# Fitting a helical minibinder to a Bacillales N-acetyltransferase

The surface in question lies on an N-acetyltransferase from Bacillales, where two helical stretches and a bit of loop sit side by side. It carries lysines, an arginine, a histidine and glutamates, with a leucine and several small residues among them.

Target sequence: MTFPKLNTMRLQLVEITKKHTENYYAILSMDEVTKYYGMDPLKNKSDALGMIRSFHQNYESNRGIRWGIIISDTQEFAGTVGLNNLSLWSKKAEIGYELHPNYWNQGYITEAVEGVLNYAFDELQLFRMGAVTYPQNTASITVLEKLGFQREGLLRGYLYQNDQSYDANIFSLLKNEWKENLAEKTIESH

The binder was a 66-residue miniprotein made of two helices joined by a loop.

Starting sequence: SQAEIADTRRKIARTKEDIADVKDLMVIEAKKGKKESPQDLKDYGALLAQVQRELAELQAKLARLL

Predicted starting complex, target first:
């Protein structure tokens, strides 16, 4: 199977390969990027290559898909978006993403996630998309709510980082809800 | 267990590609000169050894399945 490249208005969502190692490292070595991502900042480039290797392994085993976010106009590597804990059998996955701080507050994450949601619901025929956030990650919560995700509750002690356990918000979006949101958008734009 | 054999062969092929990727990045890093990244070369070398061990384990597994 060929890796499913996706395109949006301003973005190309592509397979992450070894050529992206330095740019991916630059993003995940920043405290402000990893603060709410559930990991410590990366300390070396080989760790970034190791993560890229794990993305390939997950894709080959149908456990996940991770796209690199490329800005179409500049060809800059801006971050990643993808499906974690993918189960084609149970028709569900979890959405995850991060972006270099230079690209924050420009609608890029919302745009990238929309492209992935369309693929996941239409091509993979998933029924449920989940998302897990730190309660303090208001930027991510705003993106999820704008896309129509619904908060289902608080998962006590769900995240582990810095030798501590943390609570997490759990959100969901169902295929029918996504289809209804797209239909409403079409009506509003006419 | 033909499904297990096919799965193991896919993992072997991916692991060989990973080894090539690490080696390619080591070559690129070495070309940057002495002051650029001696620690990155050392870190890539450790990753290479790890991935080579994983390949050997997969090849041994395949041999047992055949």
């Amino acid at each position: 199977m060929t890796f499913p490249k996706l395109n949006t208005m301003r973005l190309q969502l592509v397979e992450i390969t070894k050529k992206h190692t330095e740019n991916y490292y630059a993003i995940l070595s920043m405290d402000e990027v990893t603060k709410y991502y559930g990991m410590d900042p990366l300390k070396n480039k080989s760790d970034a290559l190791g993560m890229i290797r794990s993305f390939h392994q997950n894709y080959e085993s149908n456990r996940g898909i991770r796209w690199g976010i490329i800005i179409s106009d500049t060809q800059e590597f801006a971050g990643t978006v993808g499906l974690n804990n993918l189960s084609l059998w149970s028709k569900k996955a979890e959405i995850g993403y991060e972006l270099h701080p230079n690209y924050w507050n420009q609608g890029y994450i919302t745009e990238a996630v929309e492209g992935v949601l369309n693929y996941a619901f239409d091509e993979l025929q998933l029924f449920r998309m989940g998302a897990v956030t730190y309660p303090q990650n208001t930027a991510s919560i705003t993106v999820l709510e704008k896309l129509g995700f619904q908060r289902e509750g608080l998962l006590r002690g769900y995240l582990y980082q810095n030798d501590q356990s943390y609570d997490a918000n759990i959100f969901s979006l169902l295929k029918n809800e996504w289809k209804e949101n797209l239909a409403e958008k079409t009506i509003e734009s006419h | 267990s033909q499904a297990e054999i096919a799965d193991t062969r896919r993992k072997i092929a991916r692991t060989k590609e990973d080894i090539a990727d690490v080696k390619d990045l080591m070559v690129i890093e070495a070309k940057k000169g002495k002051k650029e990244s001696p620690q990155d070369l050392k870190d890539y070398g450790a990753l290479l050894a790890q991935v080579q061990r994983e390949l050997a384990e997969l090849q041994a597994k395949l041999a047992r399945l055949l």

A script chose the edits, and each mutant was built on and compared with the working design, meaning the best one so far. All structures and outcomes here were computed rather than measured, so experiments might tell a different story.

## Along the binder's two helices

The first mutant was Glu29→Leu/Leu47→Ile, with an edit in each binder helix. The starting design could not be placed reliably on the target, so none of its residues had known partners. The pair was predicted to make a looser binder and was dropped. The mutant's placement was also uncertain, leaving it open whether the lost charge or the reshaped hydrophobic side chain mattered.

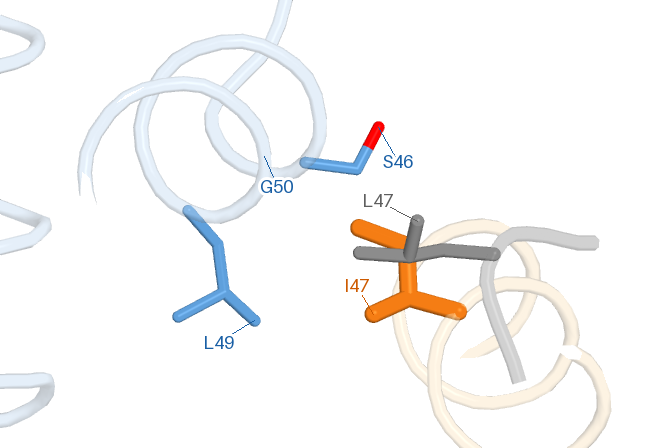
The binder's Leu47→Ile edit is shown with target Ser46, Leu49 and Gly50, with the old side chain in gray, the new one in orange and target residues in blue. The close-ups each come from a single predicted structure, whose polar contacts are dashed; the text goes by what most predictions agree on, which may be fewer bonds.

Asp21→Tyr/Leu25→Val traded an acid for an aromatic ring and shortened a leucine, both in the binder's first helix. Against the target, this mutant was predicted to perform on par with the working design, which stayed as it was. With no dependable picture of the complex, two harmless edits could not be told from two that cancelled out.

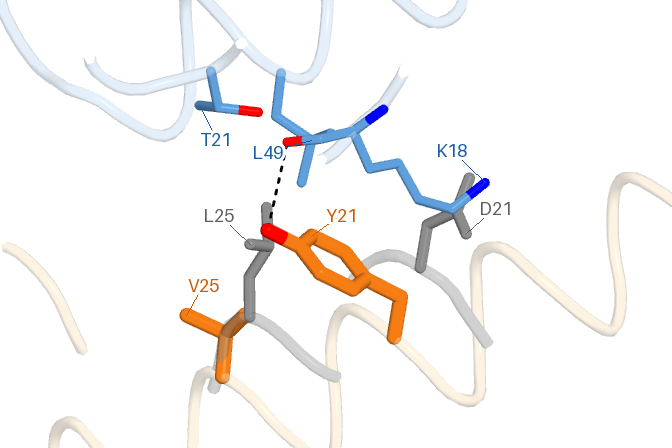
The binder's Asp21→Tyr/Leu25→Val edits are shown with target Lys18, Thr21 and Leu49.

Val22→Leu/Val51→Leu added a carbon to a hydrophobic side chain in each helix. Predicted affinity declined, and both valines stayed. Leucine branches farther from the backbone than valine and may have altered how the helices fitted together, though there were no trustworthy contacts to support that idea.

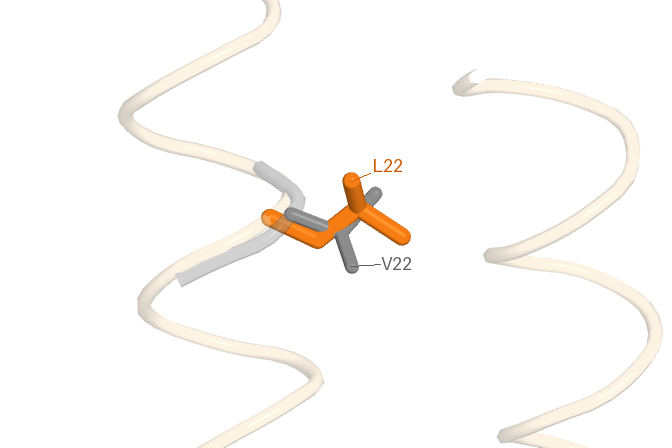
Val22→Leu is shown with the old binder laid onto the new pose and no target residue near enough to draw.

Tyr44→His put a smaller, more polar ring on the binder's second helix. Following this edit, the binder was expected to hold the target more weakly, so tyrosine was retained. A loss of aromatic surface is a possible reason, but the binding arrangement remained unresolved.

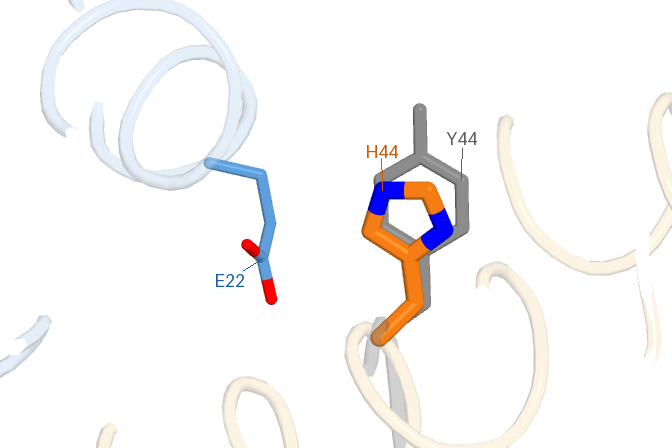
Tyr44→His is shown with target Glu22, with the old binder laid onto the new pose.

Glu54→Lys reversed a charge farther along the second helix. It appeared to have no real effect on modelled binding and was not adopted. Neither version settled convincingly on the target, so the tie said little about which charge would suit a well-formed interface.

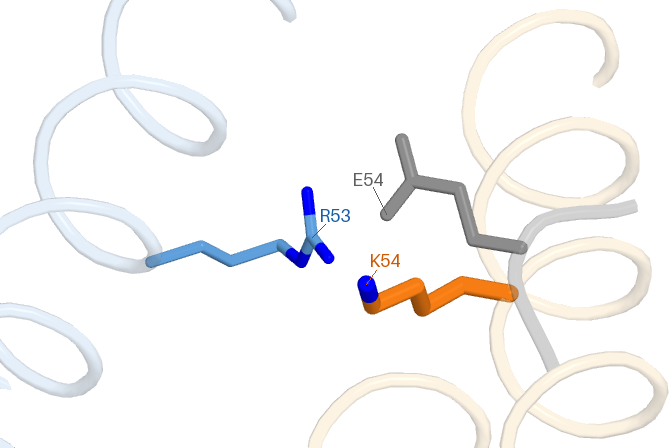
The binder's Glu54→Lys edit is shown with target Arg53.

Val51→Leu was then tried alone. On this prediction, it would make binding weaker, and it was set aside. Leucine at this second-helix position was therefore unfavorable even without the edit at position 22, although no reliable contacts explained why.

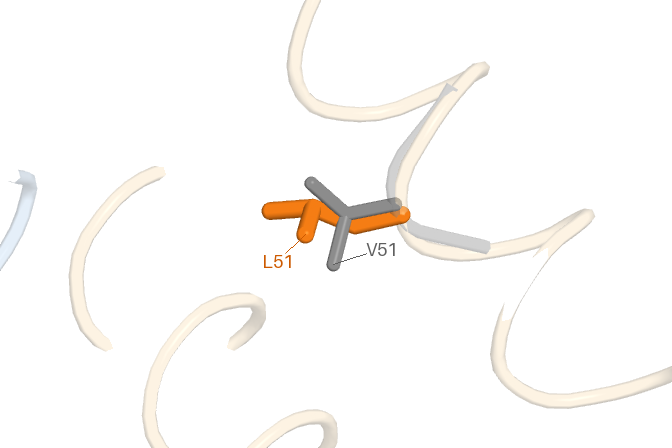
Val51→Leu is shown with the old binder overlaid on the new pose and no target residue within drawing range.

Gln50→Asp replaced a neutral amide in the second helix with a shorter acid. The prediction was for a looser binder, and glutamine stayed. Aspartate tends to destabilize the middle of a helix, which offers a tentative explanation in the absence of a clear interface.

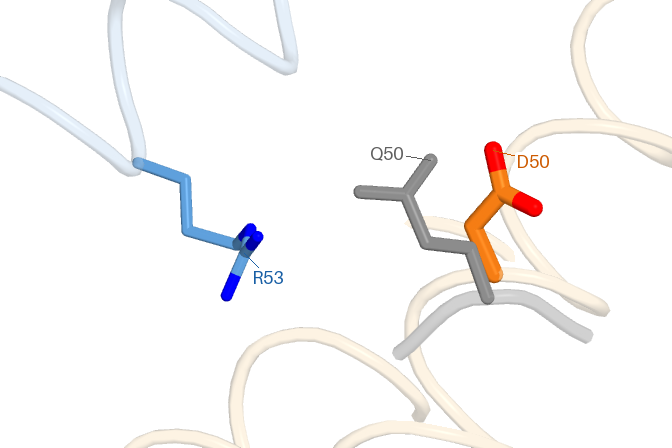
The binder's Gln50→Asp edit is shown with target Arg53.

Asp40→Trp/Asp43→Thr removed two acids near the start of the second helix. This mutant performed worse than the working design in the calculation and was discarded. Losing negative charge might hurt against a lysine-bearing surface, but the placement was too doubtful to say.

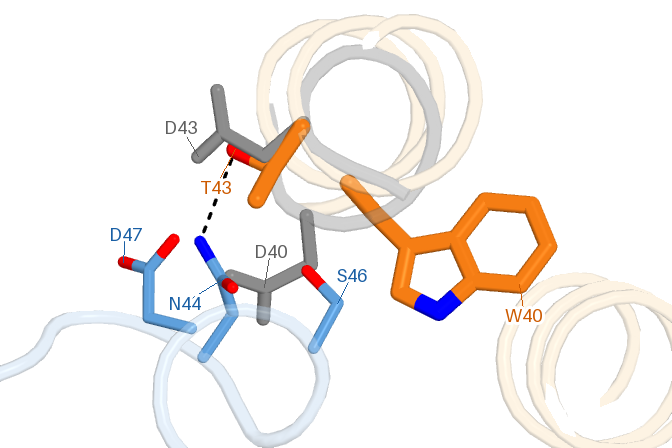
Asp40→Trp/Asp43→Thr is shown with target Asn44, Ser46 and Asp47, with the old binder laid onto the new pose.

Arg14→Gln/Glu54→Asp removed a positive charge from the first helix and shortened an acid on the second. Computed affinity fell, leaving the starting sequence as the working design. Both edits reduced side-chain reach, but no dependable contacts accounted for the decline.

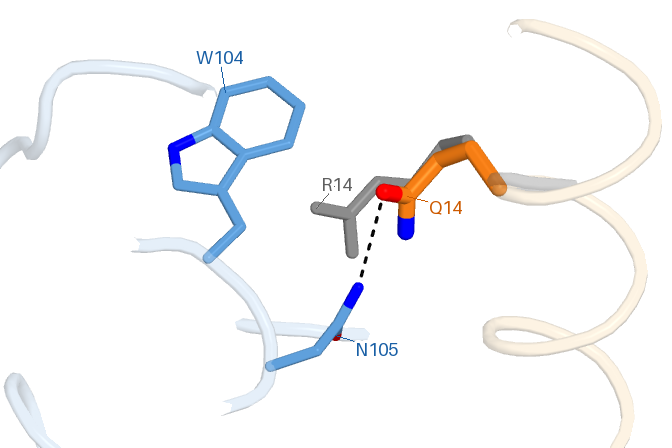
Arg14→Gln is shown with target Trp104 and Asn105, with the old binder overlaid on the new pose.

Val51→Ile lengthened one branch of the second-helix valine, whose partners were unknown. The edit appeared to improve predicted binding greatly, and this mutant became the working design. The binder now took up a well-defined position, with its Ile51 resting against target Arg53.

Arginine has a hydrocarbon stem beneath its charged tip, which can make a good neighbor for a nonpolar side chain. Added bulk alone cannot explain the gain, because leucine is the same size and had fared worse than valine. Isoleucine keeps valine's branch next to the backbone while reaching farther, and that combination probably suited the site.

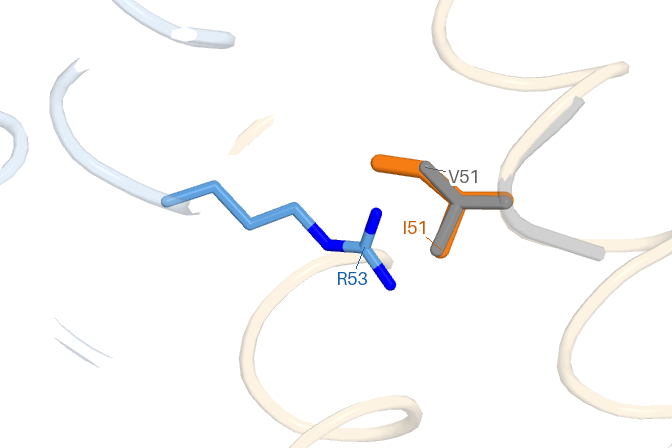
The binder's Val51→Ile edit is shown with target Arg53.

## Around target Lys18, Leu49 and Arg53

Asp18→Glu/Leu25→Tyr changed two first-helix residues. Binder Asp18 had lain against target Arg53 in a salt bridge, while binder Leu25 touched target Thr21 and Leu49. On this prediction, the pair would make binding far weaker, and it was rejected. The binder no longer had a reliable placement. A longer acid may have misaligned the salt bridge, or tyrosine may have been too bulky for the leucine's spot.

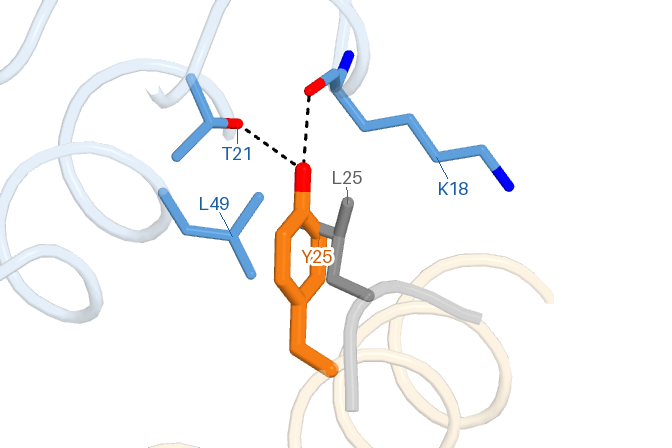
The binder's Leu25→Tyr edit is shown with target Lys18, Thr21 and Leu49.

Next came Asp21→Asn/Tyr44→Gly. Binder Asp21 had formed a salt bridge with target Lys18, and binder Tyr44 had spread across target Lys45, Ser46 and Leu49. The mutant was predicted to be a much looser binder and was not kept. Its position on the target became uncertain. Asparagine lacks the charge for a salt bridge, while glycine removes the ring and makes a helix floppier, so either edit could have contributed.

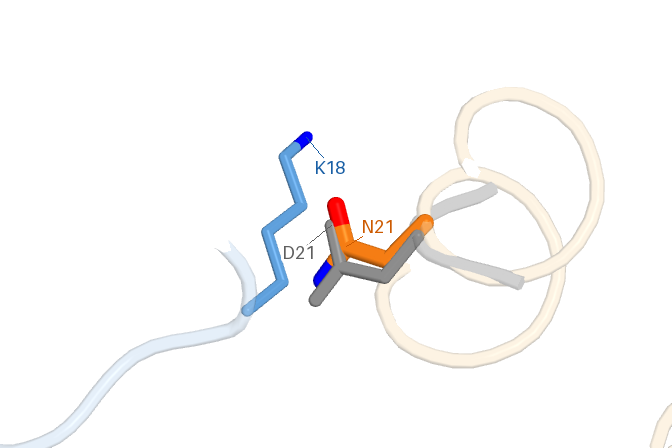
Asp21→Asn is shown with target Lys18, with the mutant laid onto the earlier design's pose.

Val22→Ala trimmed a first-helix side chain that had leaned on target Leu49. Against the target, this mutant was predicted to perform better, and it became the working design. Ala22 only grazed Leu49, so the contacts did not explain the gain. Alanine favors helices more than valine does, and its small size may also have let neighboring side chains settle more comfortably.

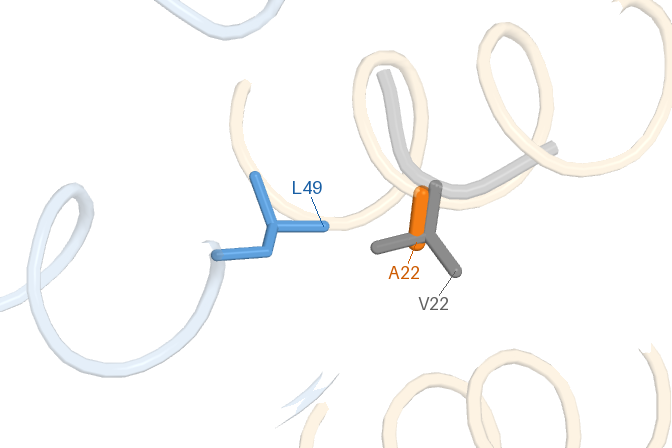
The binder's Val22→Ala edit is shown with target Leu49.

## The polar contacts flanking target Leu49

Asp43→His/Glu54→Tyr replaced two second-helix acids with rings. Binder Asp43 had touched Asn44 in the target's loop, and binder Glu54 had made a salt bridge with target Arg53. Predicted affinity dropped sharply, so both acids stayed.

His43 remained against Asn44 and gained a hydrogen bond to it, whereas Tyr54 hardly reached Arg53. The lost salt bridge is a plausible cause, though the edits were not separated. Lysine had been tolerated at position 54, but in a design without a settled placement, so any need for an acid there may depend on the rest of the interface being formed.

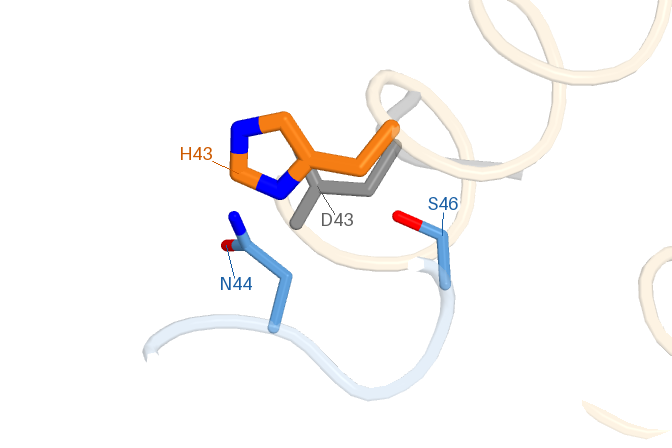
The binder's Asp43→His edit is shown with target Asn44 and Ser46.

Lys34→Ser/Asp40→Glu altered the binder's loop and second helix. Lys34 had no lasting contact with the target, while Asp40 sat against target Lys45 in a salt bridge. Following these edits, the binder was expected to bind more strongly, and both entered the working design.

Ser34 likewise found no steady partner. Glu40 still lay against Lys45 but exchanged the salt bridge for a hydrogen bond to that residue's backbone, and binder Asp43 gained a hydrogen bond to target Asn44. Glutamate's extra reach may have allowed this arrangement, although removing a positive charge from the binder's loop could also have helped near such a basic surface.

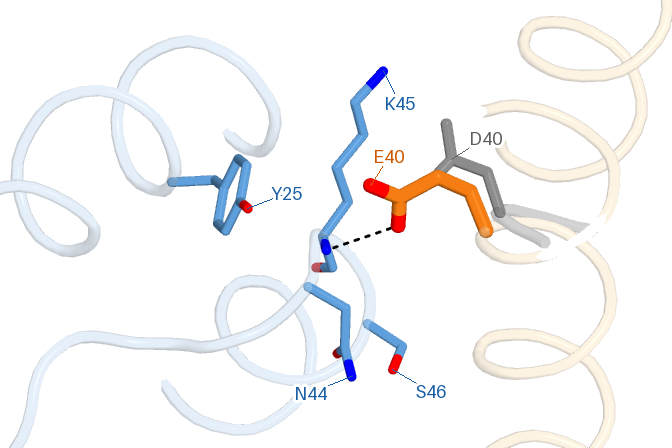
The binder's Asp40→Glu edit is shown with target Tyr25, Asn44, Lys45 and Ser46.

Asp24→Pro changed a first-helix residue that had nestled against target Lys18 and paired with its charge. The edit appeared to impair modelled binding severely and was dropped. The complex lost its well-defined arrangement. Proline cannot donate the backbone hydrogen bond that a helix relies on, so it probably distorted the helix as well as removing the salt bridge.

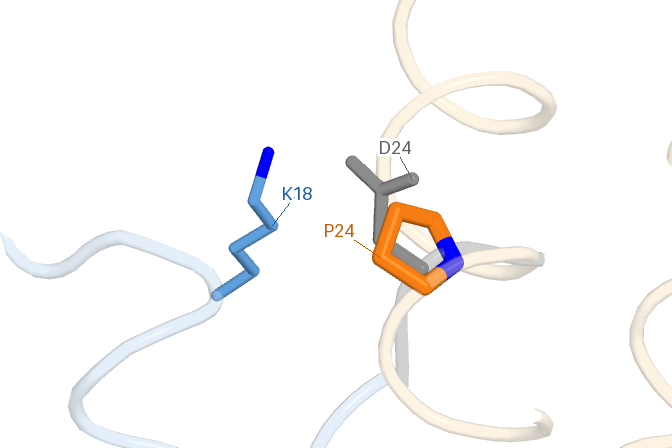
Asp24→Pro is shown with target Lys18, with the mutant overlaid on the earlier design's pose.

Arg14→Pro/Glu40→Asp combined a first-helix edit with a return to the shorter acid. Binder Arg14 had rested on target His56 and formed a salt bridge with target Glu60, while Glu40 held the backbone of target Lys45. On this prediction, the pair would make binding weaker, and the working design was unchanged.

Pro14 made no steady contact with the target. Asp40 went back to a salt bridge with Lys45, and binder Asp43 lost its hydrogen bond to target Asn44. That reversal suggested that the hydrogen bonds depended on glutamate, but the proline could also have caused the decline.

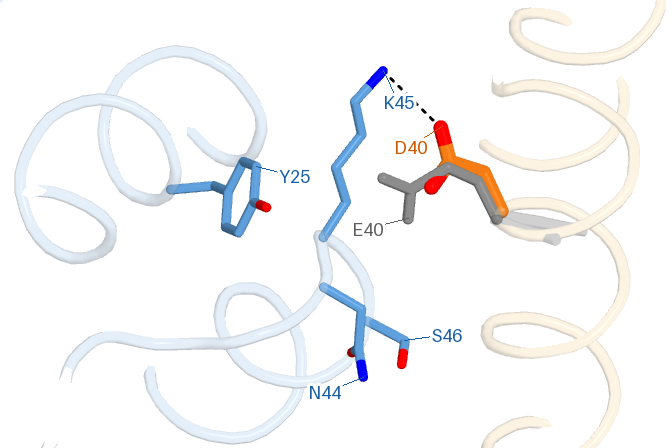
The binder's Glu40→Asp edit is shown with target Tyr25, Asn44, Lys45 and Ser46.

## The whole interface

The best design carried Val22→Ala/Lys34→Ser/Asp40→Glu/Val51→Ile. It was predicted to bind far better than the starting design, and its interface was modelled with confidence.

Final sequence: SQAEIADTRRKIARTKEDIADAKDLMVIEAKKGSKESPQELKDYGALLAQIQRELAELQAKLARLL

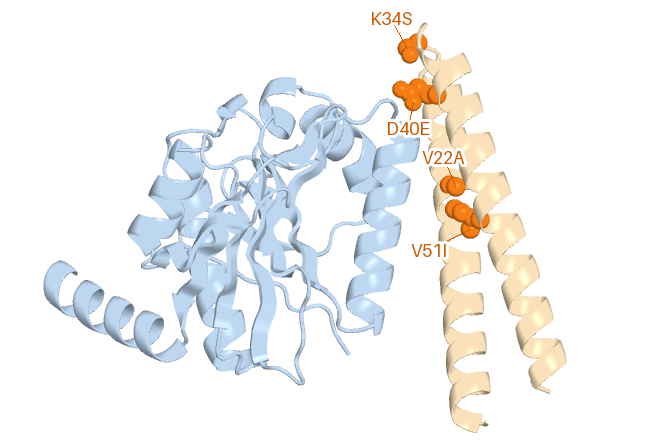
The final complex is shown with the target in pale blue, the binder in pale orange and the side chains that differ from the start as orange spheres.

The predictions favor a binder with a compact nonpolar patch bordered by acids. Binder Leu25, Tyr44 and Leu47 gathered around target Leu49, and alanine was preferred to valine beside them at position 22. At binder position 51, against target Arg53, shape seemed especially important, with isoleucine favored over valine and valine over leucine.

Around that patch, the favored design matched the target's charges. Binder Asp18 and Glu54 paired with target Arg53, binder Asp21 and Asp24 with target Lys18, and binder Glu29 with target Lys45. Binder Glu40 and Asp43 supplied hydrogen bonds to the target's Lys45 backbone and Asn44. Positive side chains belonged opposite the target's acids, with binder Arg14 meeting Glu60 and binder Lys32 meeting Glu22, though Lys32 also sat near the like charge of target Lys45.

The predictions argue against proline within the helices, leucine at binder position 51, aspartate at 50 and shrinking Tyr44. More tentatively, since the evidence came from paired edits, they also discourage crowding position 25 or giving up the salt-bridging acids once the interface has formed.